# Reading a minibinder's interface with a thioesterase

Our target is a YbgC/FadM family acyl-CoA thioesterase from Hyphomicrobiales, with this sequence: MPRQTTKLSNRLIENGHEMEVRVYYEDTDFSGVVYHSNYLKYMERSRTEWLRHLEIFHTDLEKDDSAFAIHRMSLKFGPPAKIDDLLTVRTVLQKLTGARSFLRQEVWRKEGDGSETLLCGADVEVAFINHGGGAKRFPDDLRAKLGG

We start from this 67-residue minibinder: GIEFYYDPGYSREYREKIAAELKEYFREYARNLPPGYPFDVEVLPYDDDSSDSNWISFEIYIRYFDR

Computed backbone of the complex, before any changes:
């Protein structure tokens, strides 16, 4: 029987988003363990895909002198991800103010028995800024898409 | 036991290596934001006892400003 090729999920969930990531050799050091900074790349992809599902696109924001930018992150690493692991990046909105969003992002490994192991967790504070770096309030339509 | 497999905090050198890796990531992240305005990145290891920790923690601050 041929080995199944998994189509990686990428979907909205209640109050958030999740997507699957396969670990490739390019993500790992010579021992097969994922470089710590690559968890941040996975989390960034998830944040971008979440916005895209909400019909929010970075290139449209650029036209409006706007950007989302990480202001603060609390980051914890546990067991390492390894070559060929199937990871789930899960992002949940915790709080939304007029100019900031507060996210919980987690990276889980799917185990062979169907359980999940938490590998990395982050509390992320994202600012909405103009291109000069100053705080910018969410327009009403944008705020409604994010969680209003 | 199982603790040996989950203890990533072997030394200060290991924590500093990871902190440098994270700092480089966030510098590149911020540099690539439009329009590439000035920024400052600070990465601080979380205040815990590294000899007993199964998890390794960091606080990251990115300040975006024109002056």
């Amino acid at each position: 029987m041929p080995r199944q090729t998994t189509k990686l999920s990428n979907r909205l969930i209640e109050n958030g988003h999740e997507m699957e990531v396969r670990v490739y050799y390019e993500d790992t050091d010579f021992s097969g363990v994922v470089y710590h900074s690559n968890y941040l790349k996975y989390m960034e992809r998830s944040r971008t895909e979440w916005l895209r599902h909400l019909e929010i696109f970075h290139t449209d924001l650029e036209k409006d002198d706007s950007a989302f930018a990480i202001h603060r992150m609390s980051l914890k690493f546990g067991p390492p991800a390894k070559i060929d692991d199937l990871l789930t990046v899960r992002t949940v909105l915790q709080k939304l103010t007029g100019a900031r969003s507060f996210l919980r992002q987690e990276v889980w490994r799917k185990e062979g028995d169907g359980s999940e192991t938490l590998l990395c967790g982050a509390d992320v504070e994202v600012a909405f800024i103009n291109h000069g770096g100053g705080a910018k309030r969410f327009p009403d339509d944008l705020r409604a898409k994010l969680g209003g | 036991g199982i603790e040996f497999y989950y203890d990533p905090g072997y030394s200060r050198e290991y924590r500093e290596k990871i902190a440098a890796e994270l700092k480089e990531y966030f510098r590149e992240y911020a540099r690539n934001l439009p329009p590439g305005y000035p920024f400052d990145v600070e990465v601080l290891p979380y205040d815990d006892d590294s000899s007993d920790s199964n998890w390794i923690s960091f606080e990251i601050y990115i300040r975006y400003f024109d002056r």

The site combines a helical face, including the target's H36, S37, L40 and E44, with a strand running through A69 to F77 and a loop around H131. The binder lays its second helix across this surface and pairs its second strand with the target's strand. All the structures and binding effects we will see are computed, not measured, and could be mistaken.

## Trial 1: I62A

We begin in the binder's second strand, where I62 rests against the target's I70 and makes backbone hydrogen bonds with H71. The predicted affinity with I62A trails that of the starting design.

Alanine still pairs with the target's H71 but loses I70, so the larger hydrophobic side chain probably adds something that backbone pairing cannot. The binder's E21 also loses its hydrogen bonds to the target's S37. We keep isoleucine.

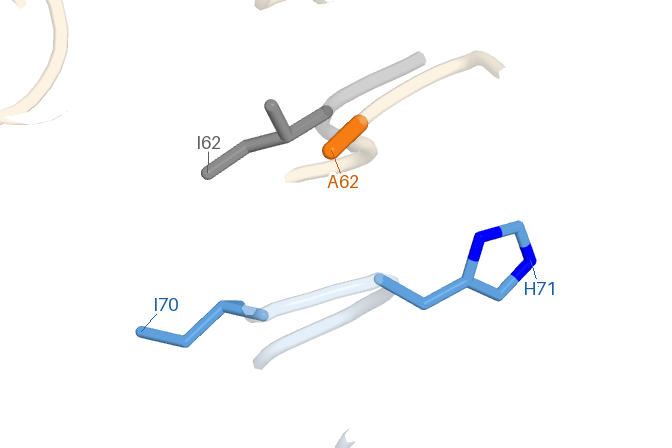
I62A beside the target's I70 and H71, with the old side chain in gray, the new one in orange and target residues in blue. The close-ups each come from a single predicted structure, whose polar contacts are dashed; the text follows the consensus of the predictions, so the two can differ.

## Trial 2: Y37F

The binder's Y37, in a loop, lies against the target's H131 and G132. The computed binding call for Y37F is no change.

Phenylalanine keeps those neighbors and adds the target's I129 and G133. The hydroxyl seems dispensable, but removing it brings no advantage, so tyrosine stays.

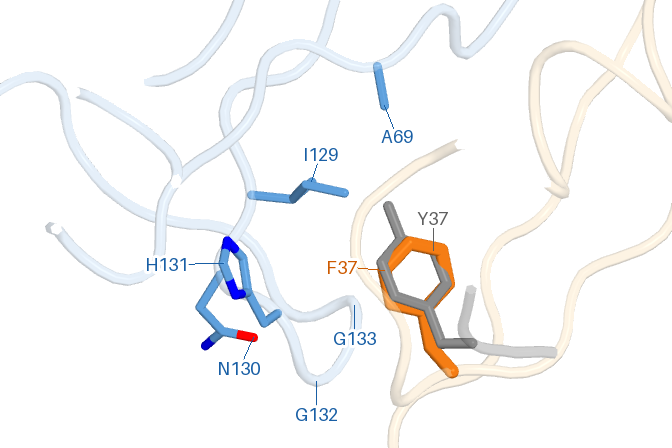
Y37F with the target's A69 and I129 through G133.

## Trial 3: D66Y

Near the binder's C-terminus, D66 only grazes the target's G132. D66Y yields a binder expected to grip just as firmly as the best design so far.

The ring reaches the target's G133 and G134, while the binder's Y64 loses touch with the target's I70. These shifts may offset each other, and we leave the change behind.

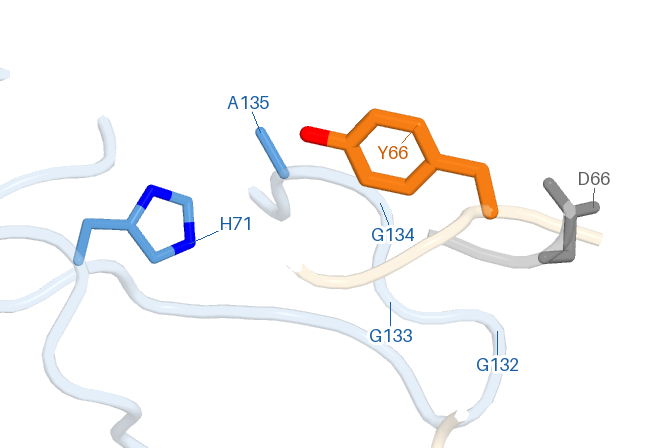
D66Y with the target's H71 and G132 through A135.

## Trial 4: I56F and E59A

Both positions lie in the binder's second strand. I56 touches the target's F77 and pairs with its backbone, while E59 forms a salt bridge with R72 and a hydrogen bond with S74. In the prediction, I56F with E59A seems inconsequential for binding.

Phenylalanine keeps only the backbone bond, and alanine gives up both polar links. The binder's Y46 and D48 pick up the target's S74 and K76, perhaps compensating. Neither change is kept.

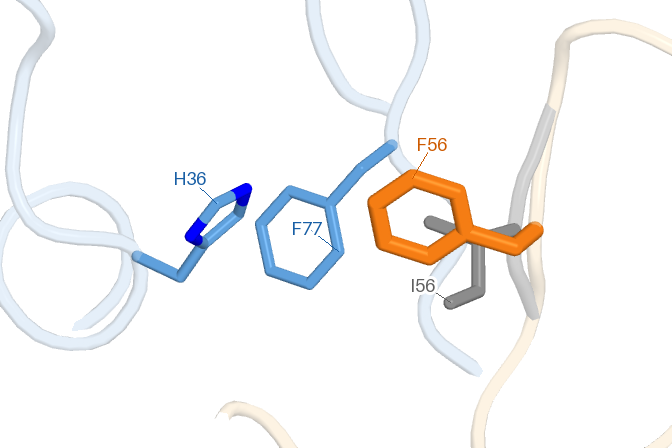
I56F with the target's H36 and F77.

## Trial 5: D49P

D49 sits in a binder loop and has no lasting contact with the target. Here is the prediction for D49P: binding is up.

Proline makes no lasting contact either, but the binder's nearby S51 now hydrogen-bonds to the target's K76. Proline restricts the backbone and may steady the loop in a useful shape, though that is an inference. D49P joins the best design so far.

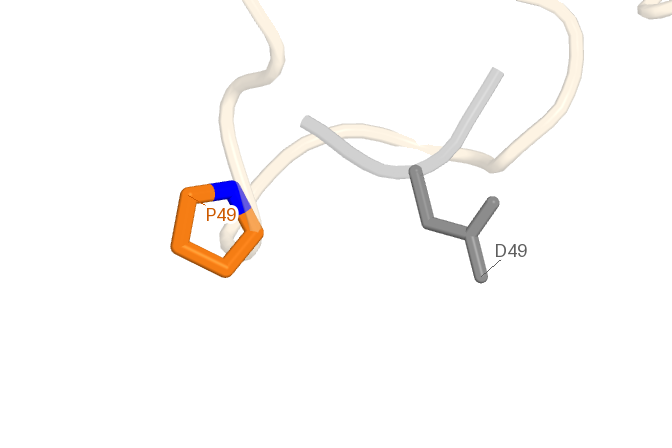
D49P, with the old binder laid onto the new pose and no target residue close enough to draw.

## Trial 6: R67L

The binder's last residue, R67, makes a backbone hydrogen bond with the target's G132. With R67L, the binder is modelled to bind as strongly as the best design so far.

Leucine loses that bond and only brushes G132, which suggests that this terminal link contributes little. Arginine remains.

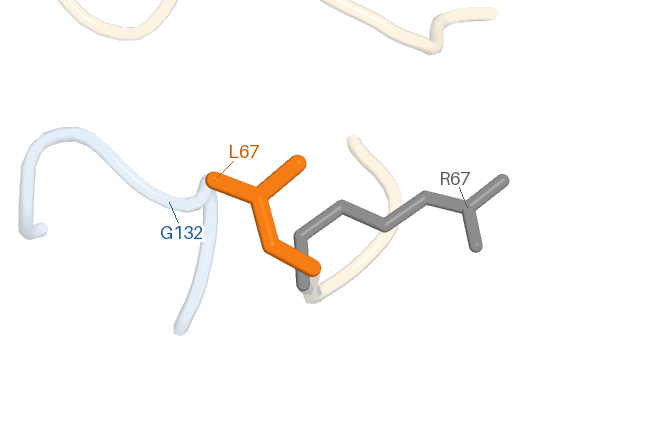
R67L beside the target's G132.

## Trial 7: D66S

We return to the binder's D66, now in faint contact with the target's G132 and G134. The predicted affinity with D66S equals that of the best design so far.

Serine just skims G132. With aspartate, tyrosine and serine faring alike, neither charge nor size seems important here. We stay with aspartate.

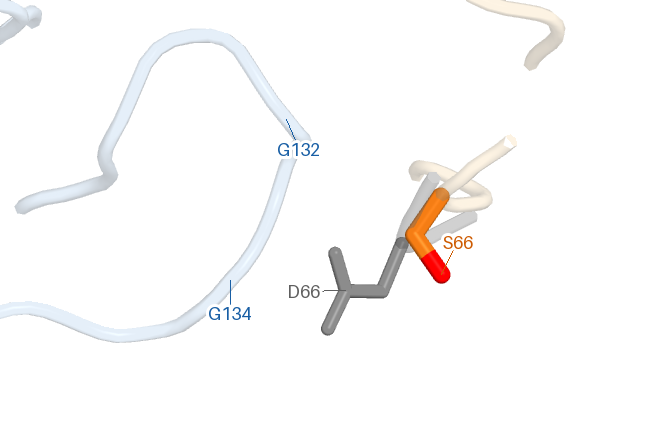
D66S near the target's G132 and G134.

## Trial 8: E21L and Y61Q

E21, in the binder's second helix, touches the target's Y35 and hydrogen-bonds to H36 and S37. The binder's Y61, in the second strand, leans on the target's R72. For E21L with Y61Q, the computed call is no change.

Leucine cannot make glutamate's hydrogen bonds and hardly reaches the target, while glutamine gains a hydrogen bond to R72. Either the effects cancel or both are small. We carry neither forward.

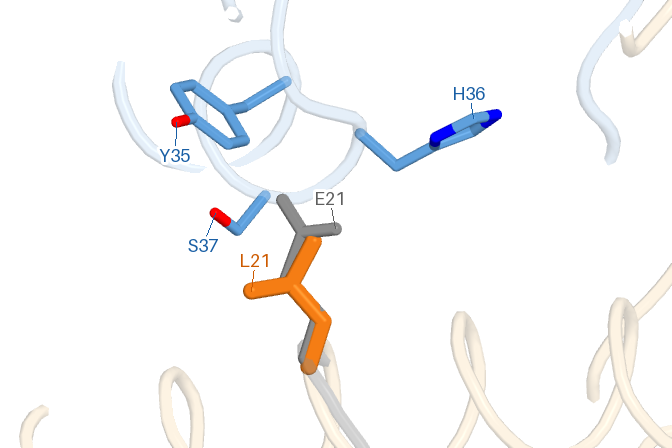
E21L with the target's Y35, H36 and S37.

## Trial 9: F58L and R67T

The binder's F58, in the second strand, rests against the target's F77 and pairs with the backbone of L75. At the binder's tail, R67 has its backbone bond to the target's G132. F58L with R67T yields a binder predicted to grip far less firmly than the best design so far.

Leucine keeps the backbone pairing but loses F77, and threonine has no lasting contact. The binder's L22 also parts from the target's L75, and its P34 and P35 lose contacts. Since R67L was tolerated, I suspect the missing aromatic ring, although F58L is not tested alone. Both changes are dropped.

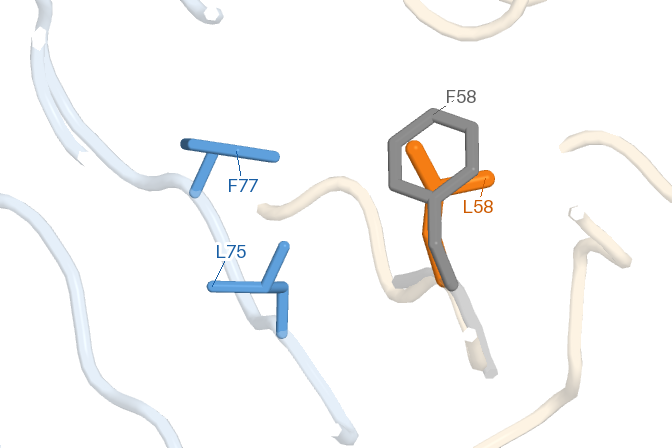
F58L with the target's L75 and F77.

## Trial 10: P34R and Y61A

P34, just after the binder's second helix, touches the target's E62, and the binder's Y61 lies against the target's R72. In the model, P34R with Y61A appears favorable to binding.

Arginine rests against the target's H131 and hydrogen-bonds to its backbone, a good fit for a long side chain rich in donors. The binder's D66 gains a backbone bond to the target's G132, while alanine 61 hardly touches the target. A firmer hold on the H131 loop is plausible, but this trial cannot divide the credit. Both changes join the best design so far.

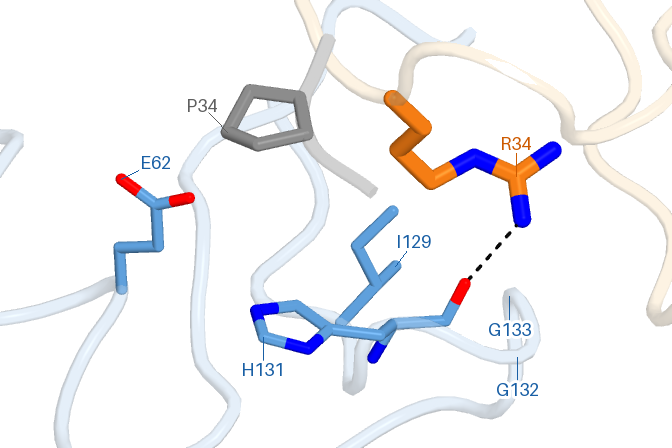
P34R with the target's E62, I129, H131, G132 and G133.

## Trial 11: N32R and I56A

N32, late in the binder's second helix, has no persistent target contact. The binder's I56 now holds the target's F77 only through the backbone. Here is the computed call for N32R with I56A: binding is flat.

Arginine finds no partner, and alanine preserves the backbone bond, which needs no particular side chain. The binder's Y10 gains the target's F77 and G78, while its E21 loses several contacts. Neither change is adopted.

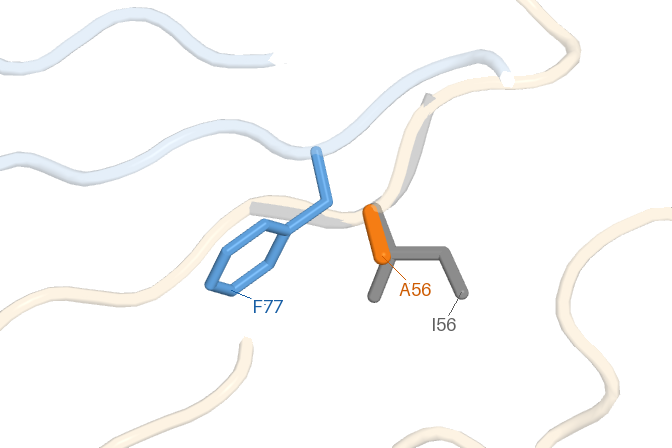
I56A beside the target's F77.

## Trial 12: N32R

Now we take N32R alone, at that helix position with no target partner. This binder is expected to bind as strongly as the best design so far, which stays in place.

Arginine again makes no lasting contact. That suggests I56A, too, had little effect in the previous pair.

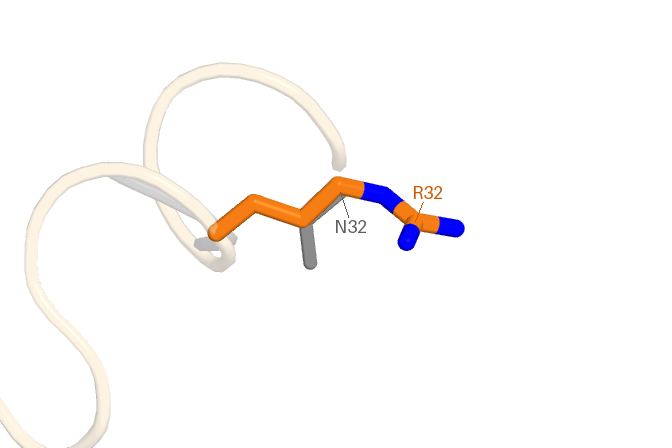
N32R, with no target residue near enough to draw.

## Trial 13: R34A

The binder's R34 lies against the target's H131 and hydrogen-bonds to its backbone. The predicted affinity with R34A falls below that of the best design so far.

Alanine loses the bond and scarcely reaches H131, and the binder's D66 no longer rests against the target's G132. This supports a contribution from arginine itself, beyond the removal of proline, although the effect of Y61A remains unknown. We keep R34.

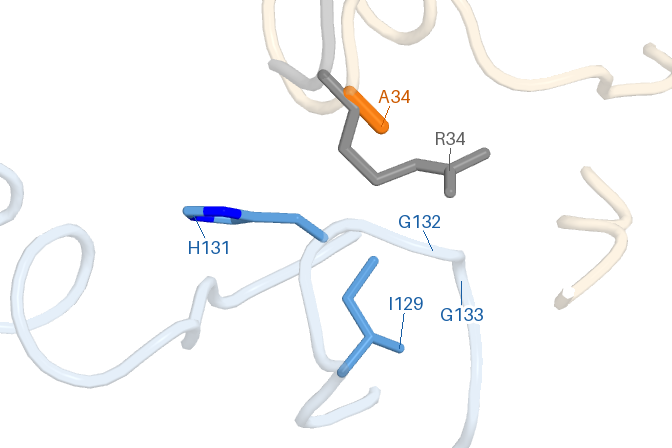
R34A with the target's I129, H131, G132 and G133.

## Trial 14: L22V and I56A

L22, in the binder's second helix, nestles among the target's H36, L40, L75 and F77, while the binder's I56 pairs with the backbone of F77. The modelled call for L22V with I56A is no change.

Valine loses H36 but keeps the three hydrophobic neighbors, which may be enough. Alanine keeps the backbone bond, and the binder's Y10 again moves in against the target's F77. We take neither change.

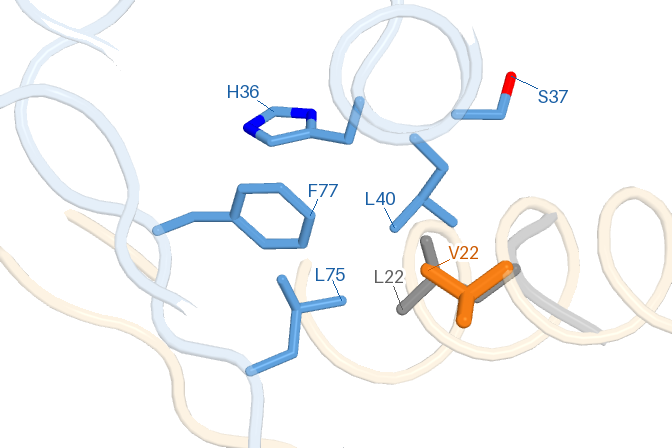
L22V among the target's H36, S37, L40, L75 and F77.

## Trial 15: R67N

In the best design so far, the binder's terminal R67 has no lasting target contact. R67N yields a binder predicted to grip just as firmly.

Asparagine finds no partner either, as we might expect of a loose chain end. Arginine stays.

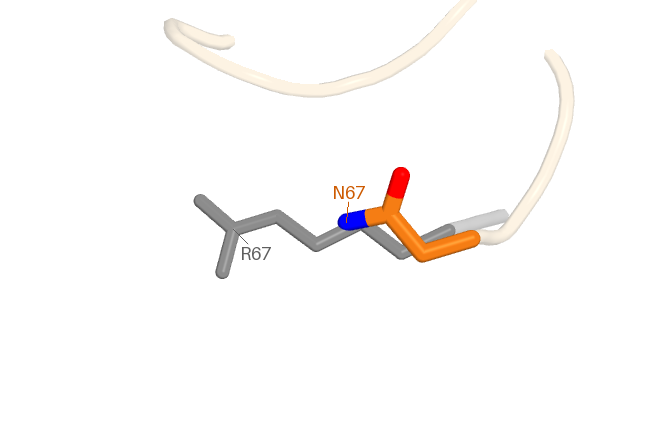
R67N, with no target residue close enough to show.

## Trial 16: E3P

E3, in the binder's first helix, makes no steady contact with the target. E3P appears to make no difference to predicted binding.

Proline also stays clear of the target. It often disrupts helices, but may be tolerated this near the start of the chain. The change is not kept.

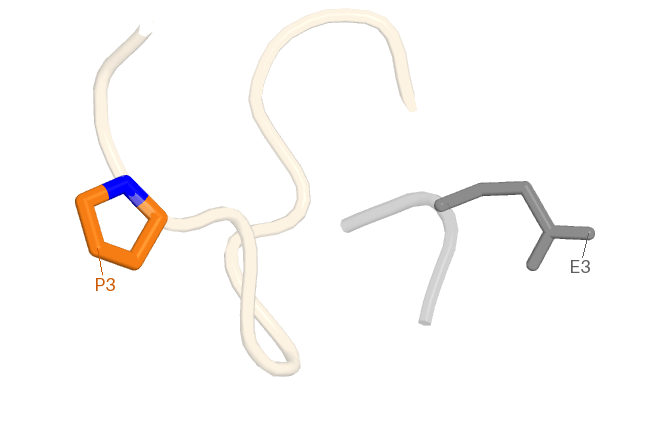
E3P, with the old binder laid onto the new pose and no target residue within drawing range.

## Trial 17: L33V

L33, at the end of the binder's second helix, rests against the target's A69. Here is the prediction for L33V: binding is flat.

The shorter valine only brushes the target's A67, F68 and A69. The binder's R34 gains a hydrogen bond to the backbone of the target's N130, possibly making up the difference. Leucine stays.

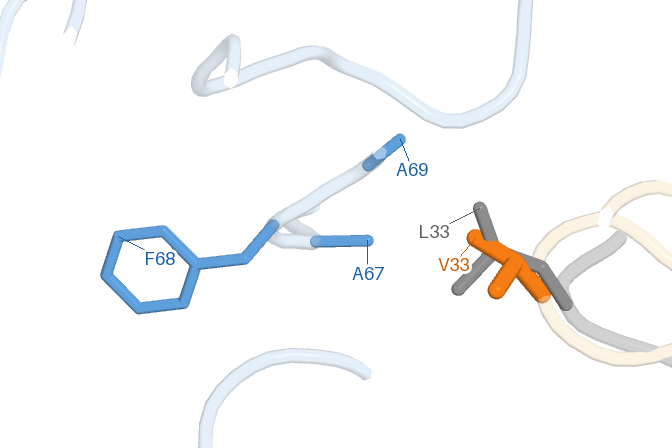
L33V with the target's A67, F68 and A69.

## What this target wants

The best design overall comes from trial 10. It carries P34R, D49P and Y61A, has a confidently modelled interface, and is predicted to bind better than the start.

Its sequence is: GIEFYYDPGYSREYREKIAAELKEYFREYARNLRPGYPFDVEVLPYDDPSSDSNWISFEIAIRYFDR

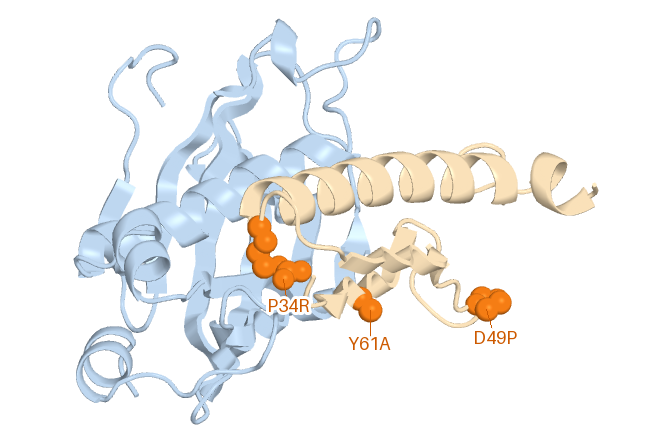
The whole final complex, with the target in pale blue, the binder in pale orange and side chains that differ from the start as orange spheres.

The predictions favor a binder strand that pairs, through positions 56, 58, 60 and 62, with the target's F77, L75, M73 and H71. They favor a substantial hydrophobic side chain at binder position 62, against the target's I70, and probably an aromatic ring at 58, against the target's F77. Position 56 accepts side chains large and small.

On the binder's helix, L22 and F26 cover the hydrophobic patch around the target's L40, and valine appears to suffice at 22. The binder's Y25 and Y29 combine packing with hydrogen bonds near the target's E44 and I70, while its W55 and Y64 flank the paired strand. These aromatics and F26 are never varied, so their importance is inferred from structure alone.

In the binder's loops, the predictions favor arginine at 34, reaching the backbone of the target's H131, and proline at 49, which seems to act indirectly. The changes tried at binder positions 3, 32, 33, 37, 66 and 67 offer no predicted gain. What to avoid, on these predictions, is alanine at 34 or 62 and, above all, F58L together with R67T.